The target is the guanine nucleotide exchange domain-containing protein of translation elongation factor EF1B beta/delta subunit, from the TACK group.

Target sequence: MDMAKMGLIYKINPREPGKETIDSIIYKIKEIAEELGGEFLDYKIEPIAFGLYSVTILVSVDESDEVFPSKFESNISNLGEVSSIENVGMTRL

Starting nanobody, numbered sequentially along the chain: EVQLVESGGGLVQTGDSLRLSCAASGSEYVFLIMAWFRQAPGKQRELVARVIIFSVKNYADFAKVRFTISRDTAKQTVYLQMSSLRPEDTAVYYCAVFERNRYYWGQGTQVTVSS

In silico complex, binder last:
């Protein structure tokens, strides 16, 4: 049976500067997405100032999974390296 | 605000190729989605292809084999390479970008494929 997927787009701001912080956050995001039943698909990095970066990510999840967004957002916001997470869009994939 | 300029349309024959370009301006950062839509006379506008962020691409069924979408992020430009064109591809092709939960649209470029 073909399952509809939703693409969730998040903007994540790290608490500390440096590419090492970004790499750590991306690694943890991939693990959390898979643990919760989603799939990490792509990301982009934008420099803000003085080595601080903003990360935008795309994850997919079954359209019927009503709890993934809240659980994912909670787990990411609880990472010590993350200052904020914001849903900036969603689209059916 | 966001402005989109399409180019590359024209009159071609069945079997020809065309490359559409769309330059986007008015934003300081990379658009989340860049896309091509088309609208034939008397029909609703339909998705042709889109690129989400950098590498995730979606194609309509009619486009999967014959069309290729790509983007040049540094230029904020999206391309649609169309090959093996058919009369049924005749339409106005619209560039679109998605940002902050809404689409912004270009004015369109006409593609006409004769037999």
């Amino acid at each position: 049976m073909d399952m509809a997927k939703m693409g969730l787009i998040y903007k994540i701001n790290p608490r500390e500067p440096g590419k090492e912080t970004i790499d750590s956050i991306i690694y943890k995001i991939k693990e959390i997405a898979e643990e919760l039943g989603g799939e990490f698909l792509d990301y982009k990095i934008e420099p803000i100032a003085f080595g601080l970066y903003s990360v935008t990510i795309l994850v997919s999840v079954d359209e019927s999974d009503e709890v993934f967004p809240s659980k994912f957002e909670s787990n990411i916001s609880n990472l010590g390296e993350v200052s904020s997470i914001e849903n900036v869009g969603m689209t059916r994939l | 605000e966001v402005q989109l300029v399409e180019s590359g349309g024209g009159l071609v024959q069945t079997g020809d190729s065309l490359r559409l370009s769309c330059a986007a301006s008015g934003s300081e950062y990379v658009f989340l989605i860049m896309a091509w839509f088309r609208q034939a006379p008397g029909k609703q506008r339909e998705l042709v292809a889109r690129v989400i962020i950098f590498s995730v691409k979606n194609y309509a069924d009619f486009a999967k084999v014959r069309f290729t979408i790509s983007r040049d992020t540094a230029k904020q430009t999206v391309y649609l390479q169309m090959s093996s064109l058919r009369p049924e591809d005749t339409a106005v092709y619209y560039c679109a970008v998605f940002e902050r939960n809404r689409y912004y649209w270009g004015q369109g470029t006409q593609v006409t494929v004769s037999s």

All structures and outcomes here are computed, not measured, with each effect inferred by comparing predicted interfaces.

## I53L/F54M

Problem: The starting nanobody has no reliably modelled position on the target, so its CDR2 residues I53 and F54 have no contacts to assign. What does I53L/F54M do?

Solution: The mutant ranks far better and becomes the current lead. L53 rests against target D42, T56, I57 and L58, while M54 lies against target K44 and hydrogen-bonds to D42 through its backbone. The pair may let CDR2 fit the target's strands, though neither mutation can be credited alone.

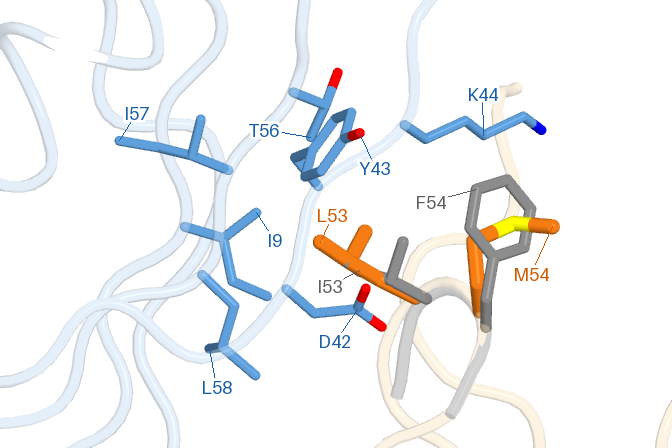
I53L/F54M near target D42, K44, T56, I57 and L58, with old side chains in gray, new ones in orange and target residues in blue. Throughout, dashed lines are the polar contacts of just the one model drawn; the text counts only contacts that most of the models share.

## L53K

Problem: Binder L53 touches target D42, T56, I57 and L58. With an aspartate nearby, how does L53K fare?

Solution: It scores far below the current lead, so L53 stays. The mutant can no longer be placed with confidence. Burying a charge in this partly hydrophobic patch probably costs more than D42 could repay.

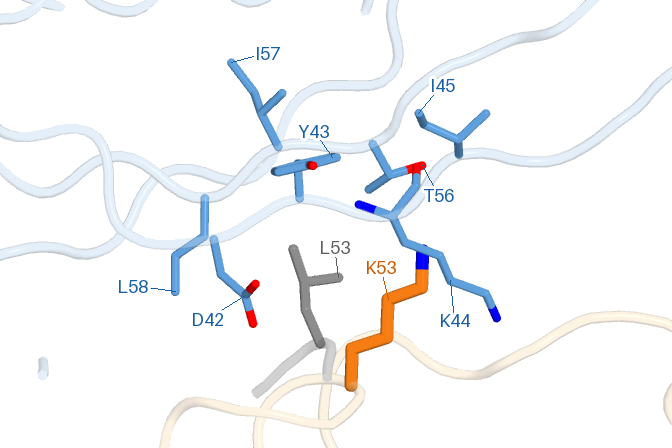
L53K laid onto the earlier design's pose, near target D42, T56, I57 and L58.

## N101R

Problem: In CDR3, binder N101 hydrogen-bonds to the backbone of target M90. What follows from N101R?

Solution: The mutation is predicted to boost binding and is carried forward. R101 bonds to the backbone of target N87 instead, perhaps helped by its longer reach. Binder I33 loses contact with target T91 and binder V56 with target D42, so the contacts alone do not explain the gain.

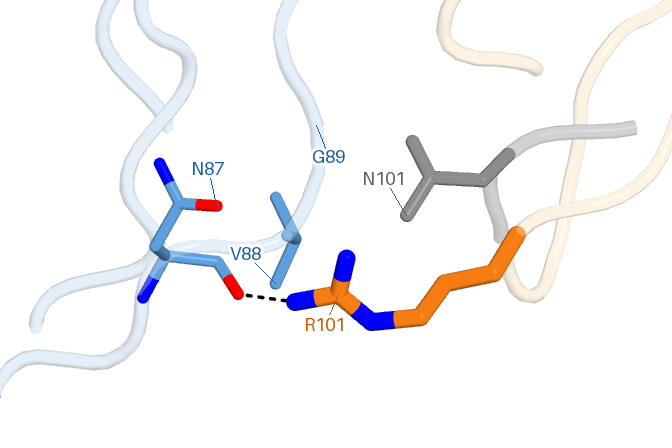
N101R near target N87, V88 and G89, with the old binder laid onto the new pose.

## V30S/S55N

Problem: Binder V30 in CDR1 leans on target K44 and makes a backbone hydrogen bond to E46. Binder S55 bonds to target D42 through both backbone and side chain. How does V30S/S55N compare?

Solution: Expected to be a stronger binder, this mutant becomes the current lead. S30 makes backbone bonds to K44 and E46, and its hydroxyl also bonds to E46. N55 keeps the bonds to D42 and sits more snugly against it, while binder L53 gains contact with target Y43. Small polar side chains seem to suit this charged strand, though their separate contributions are unknown.

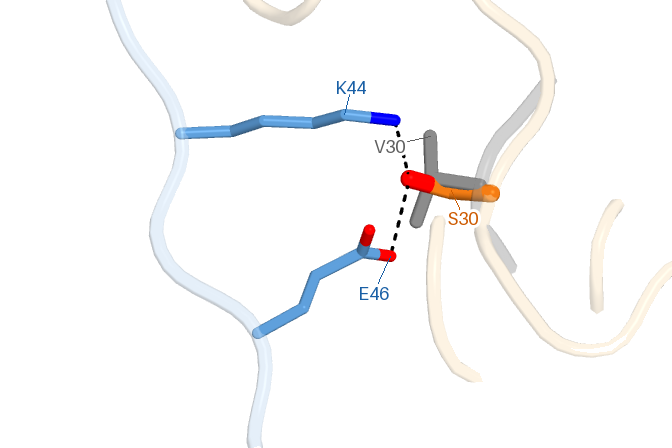
V30S beside target K44 and E46.

## Y29R/S30G

Problem: Binder Y29 lies against target E46 and I48, and S30 bonds to target K44 and E46. What is the effect of Y29R/S30G?

Solution: The mutant ranks worse and is set aside. R29 keeps both contacts and adds a backbone bond to K44, but brings its positive charge near target K11. G30 loses serine's bonds and only grazes K44, and binder R101 leaves target V88. Repulsion, lost bonds or both could be responsible.

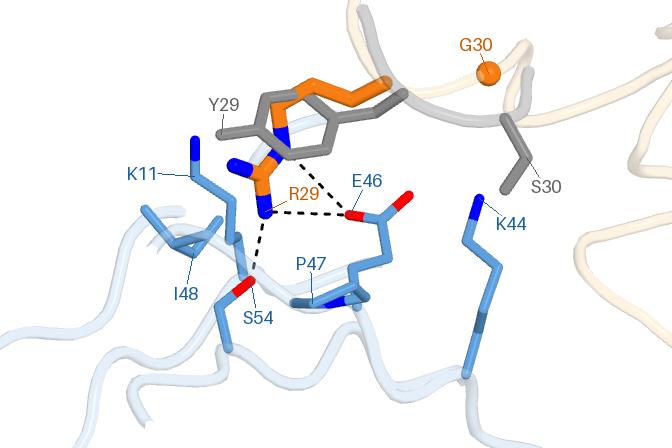
Y29R/S30G near target K11, K44, E46 and I48.

## L53R/R101Y

Problem: Binder L53 now nestles among target D42, Y43, K44, T56, I57 and L58. Binder R101 bonds to the backbone and side chain of target N87 and touches V88. Where does L53R/R101Y rank?

Solution: It ranks far worse, and neither mutation is kept. No dependable binding arrangement emerges. As with lysine, a charge at position 53 is a plausible cause, but replacing R101 may also contribute.

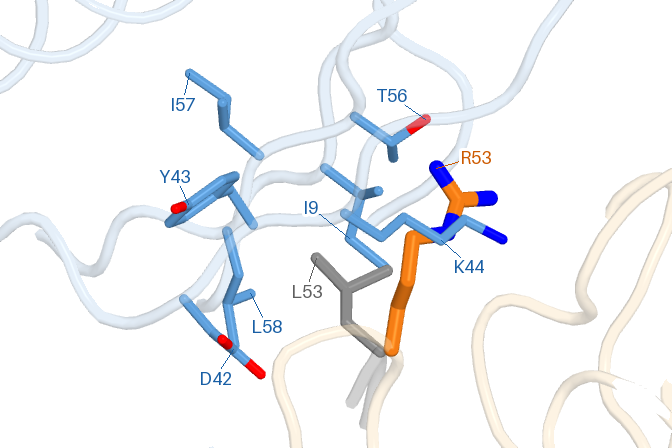
L53R laid onto the earlier design's pose, near target D42, Y43, K44, T56, I57 and L58.

## R50Y

Problem: Binder R50 in CDR2 hydrogen-bonds to target T91 and the backbone of R92. What happens with R50Y?

Solution: The mutant is expected to be a far weaker binder, so R50 remains. Its placement on the target becomes uncertain. A rigid ring with one hydroxyl probably cannot reproduce the bonds of arginine's flexible, donor-rich side chain.

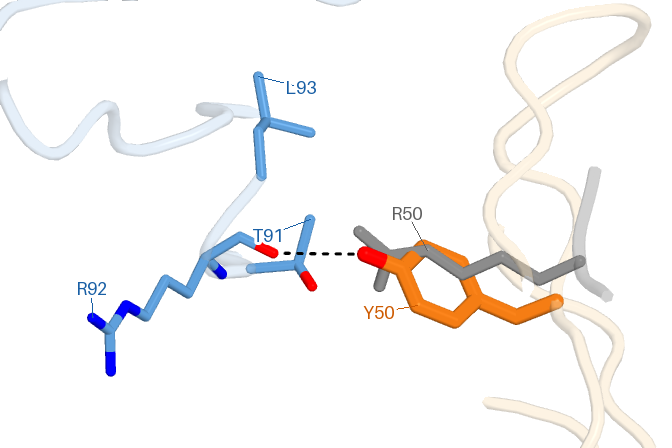
R50Y near target T91, R92 and L93.

## S30Y/M54K

Problem: Binder S30 bonds to target K44 and E46, while M54 lies against K44 and makes a backbone bond to target D42. How does S30Y/M54K score?

Solution: It falls far below the current lead and is dropped. Y30 touches K44 but loses serine's bonds. K54 keeps methionine's contacts, presses against D42 and bonds to the backbone of target Y43. However, binder L53 leaves Y43, and binder N55 loses its side-chain hold on D42. The lost bonds likely outweigh the new one, though the blame cannot be divided between the mutations.

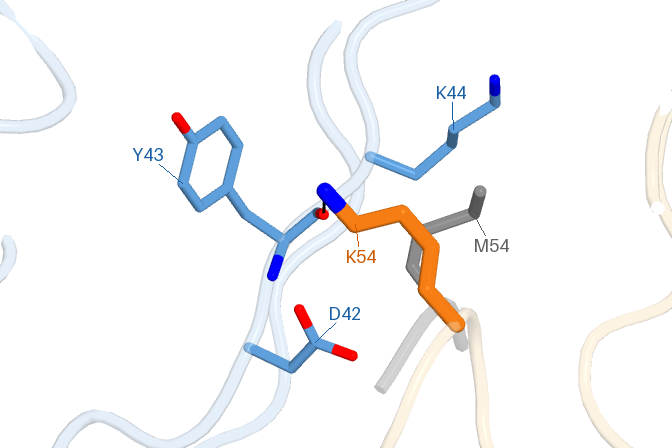
M54K beside target D42, Y43 and K44.

## L32F

Problem: Binder L32 in CDR1 meets the hydrophobic target residues I9 and V88. What does the larger side chain of L32F do?

Solution: It is predicted to diminish binding greatly, and L32 is retained. F32 keeps both contacts and reaches target T56. Elsewhere, binder S30 loses its backbone bond to target E46, binder R101 loses its bonds to target N87, and binder R71 approaches the like charge of target K44. The ring may shift the nanobody enough to disturb several other contacts.

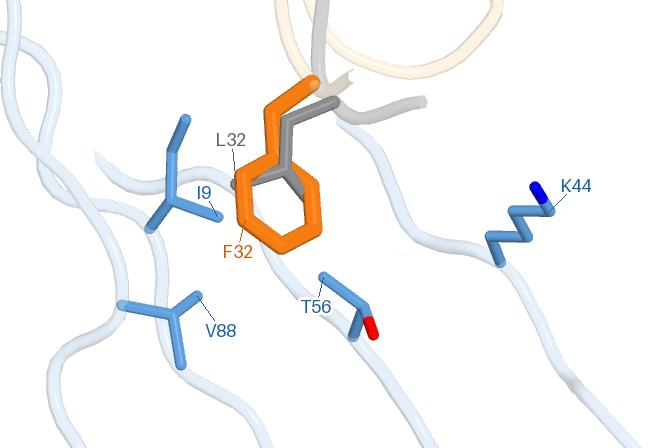
L32F near target I9, K44, T56 and V88.

## F98Y

Problem: Binder F98 in CDR3 only brushes target V88 and G89. Does the hydroxyl added by F98Y matter?

Solution: The mutant scores above the current lead and replaces it. Y98 settles against G89 and hydrogen-bonds to the backbone of target M90. The hydroxyl apparently anchors a loosely placed ring while adding little bulk.

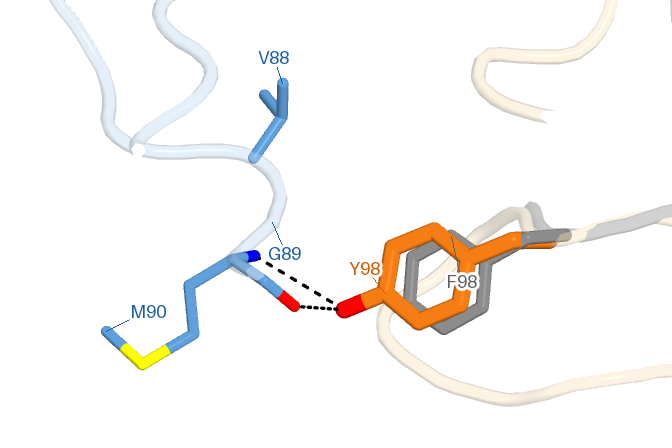
F98Y beside target V88, G89 and M90.

## N55Y

Problem: Binder N55 sits against target D42, bonding to it through both backbone and side chain. How does N55Y compare?

Solution: This mutant is expected to be a weaker binder, so N55 stays. Y55 keeps the backbone bond and the close contact but loses the side-chain bond. Serine and asparagine both make that bond, which suggests that D42 favors a short donor.

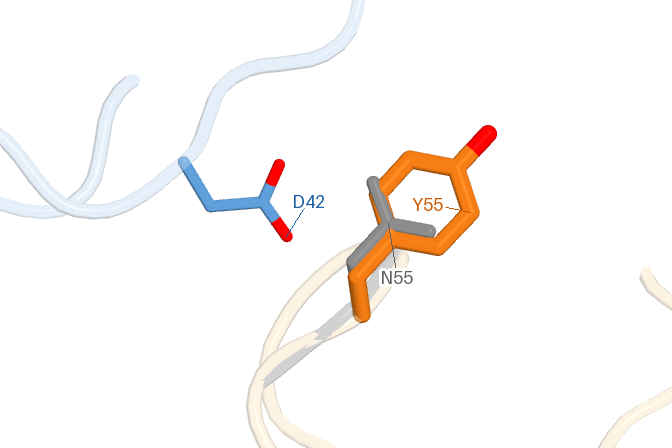
N55Y beside target D42.

## I33H

Problem: Binder I33 in CDR1 rests on target T91. What comes of I33H?

Solution: The mutant ranks far worse and is not kept. H33 hardly reaches T91, although binder I52 now touches it. Binder Y29 loses target E46 and I48, and S30 loses its backbone bond to target K44. The branched hydrophobic side chain may hold CDR1 in place in a way the flat, polar ring cannot.

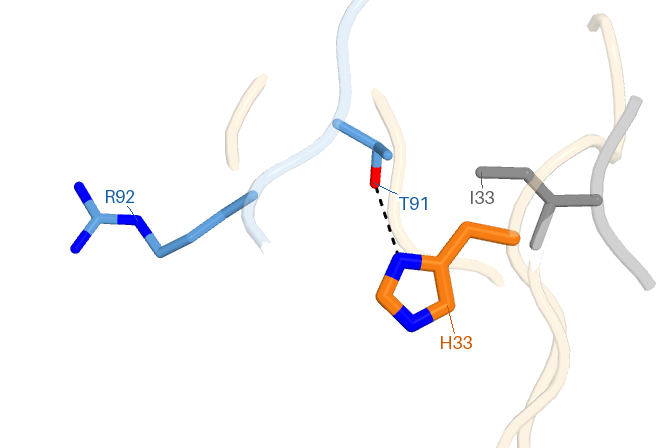
I33H near target T91 and R92.

## Y29R

Problem: Binder Y29 lies against target E46 and I48. What does Y29R do when S30 is left in place?

Solution: It is predicted to diminish binding, and Y29 is retained. R29 still touches E46 but loses I48, while binder I52 gains contact with target T91. In both mutants that carry it, R29 sits near target K11, so repulsion probably offsets any attraction to E46.

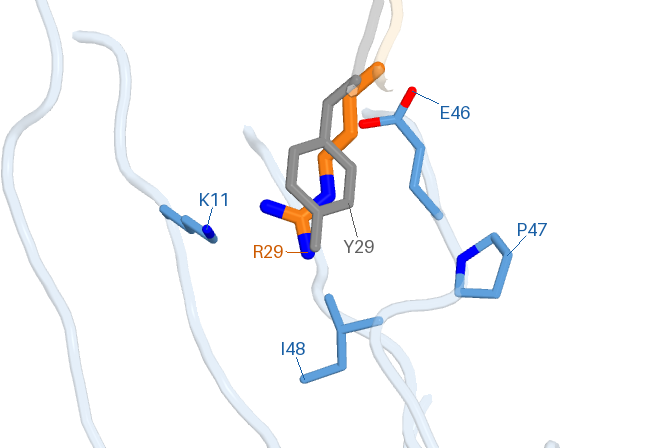
Y29R near target K11, E46 and I48.

## N58R

Problem: Binder N58 in CDR2 makes only glancing contact with target L93. How does N58R fare?

Solution: The two designs rank about the same, and the current lead stands. R58 also just skims L93, and binder I52 picks up target T91. Position 58 seems too peripheral for this swap to matter.

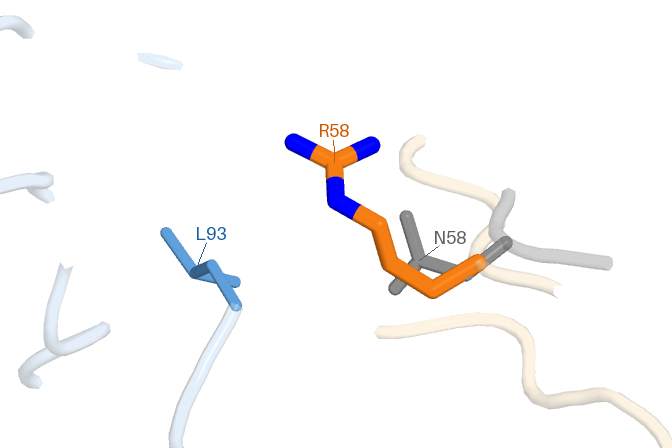
N58R beside target L93.

## L53F

Problem: Binder L53 is surrounded by target D42, Y43, K44, T56, I57 and L58. What happens with L53F, which keeps the position hydrophobic?

Solution: It scores far below the current lead, and leucine stays. Once again the complex cannot be modelled with confidence. Since phenylalanine, like lysine, does poorly here, the site probably selects for leucine's size and shape as well as its lack of charge.

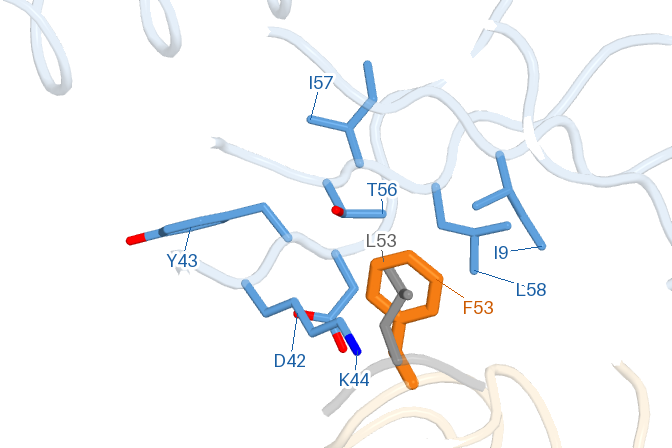
L53F laid onto the earlier design's pose, near target D42, Y43, K44, T56, I57 and L58.

## R50L

Problem: Binder R50 bonds to target T91 and the backbone of R92. What is the effect of R50L?

Solution: The mutant ranks worse, so R50 is kept. L50 makes neither bond and scarcely meets T91. Binder I33 gains target I9 and binder I52 gains T91, but binder Y29 loses target I48. Arginine's bonds appear to matter, and leucine may do less harm than tyrosine because it is smaller.

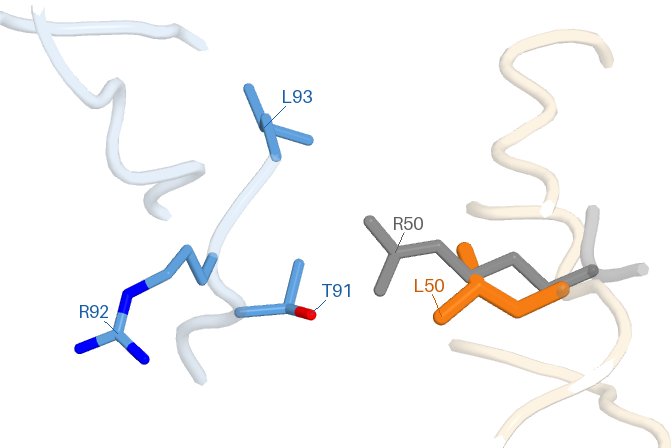
R50L near target T91, R92 and L93.

## What the predictions favor

The best design carries V30S/I53L/F54M/S55N/F98Y/N101R. It ranks far better than the starting nanobody, and its interface is modelled with confidence.

Final sequence: EVQLVESGGGLVQTGDSLRLSCAASGSEYSFLIMAWFRQAPGKQRELVARVILMNVKNYADFAKVRFTISRDTAKQTVYLQMSSLRPEDTAVYYCAVYERRRYYWGQGTQVTVSS

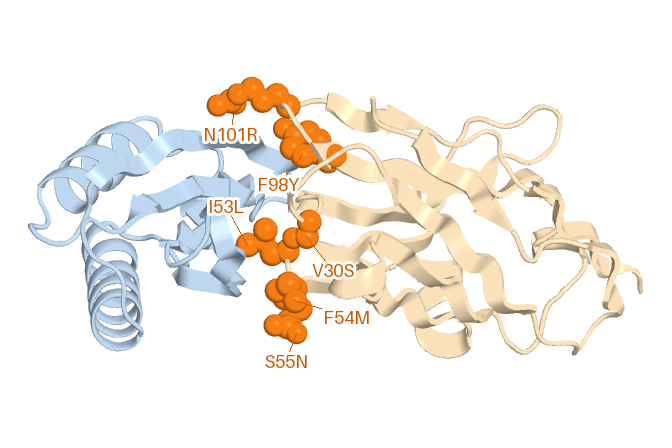
The whole final complex, with the target in pale blue, the binder in pale orange and side chains that differ from the start as orange spheres.

The predictions favor a binder that lies across the target's strands with closely fitted aliphatic side chains. L53 sits between target D42–K44 and T56–L58, with I52 and V56 also meeting target L58. Binder L32 covers target I9 and V88, and binder I33 rests on target T91.

Around this core, the target favors well-placed hydrogen bonds. The small polar binder residues S30 and N55, along with the backbone of M54, engage target D42, K44 and E46. Longer donors serve the other side, where binder R101 reaches target N87, Y98 the backbone of M90, and R50 both T91 and the backbone of R92. Binder position 29 suits an uncharged ring against target E46 and I48, while position 58 tolerates either asparagine or arginine.

The predictions argue against positive charge at binder positions 53 and 29, aromatic rings at 32, 33, 50, 53 and 55, and mutations that give up the hydrogen bonds at 30, 50 or 55.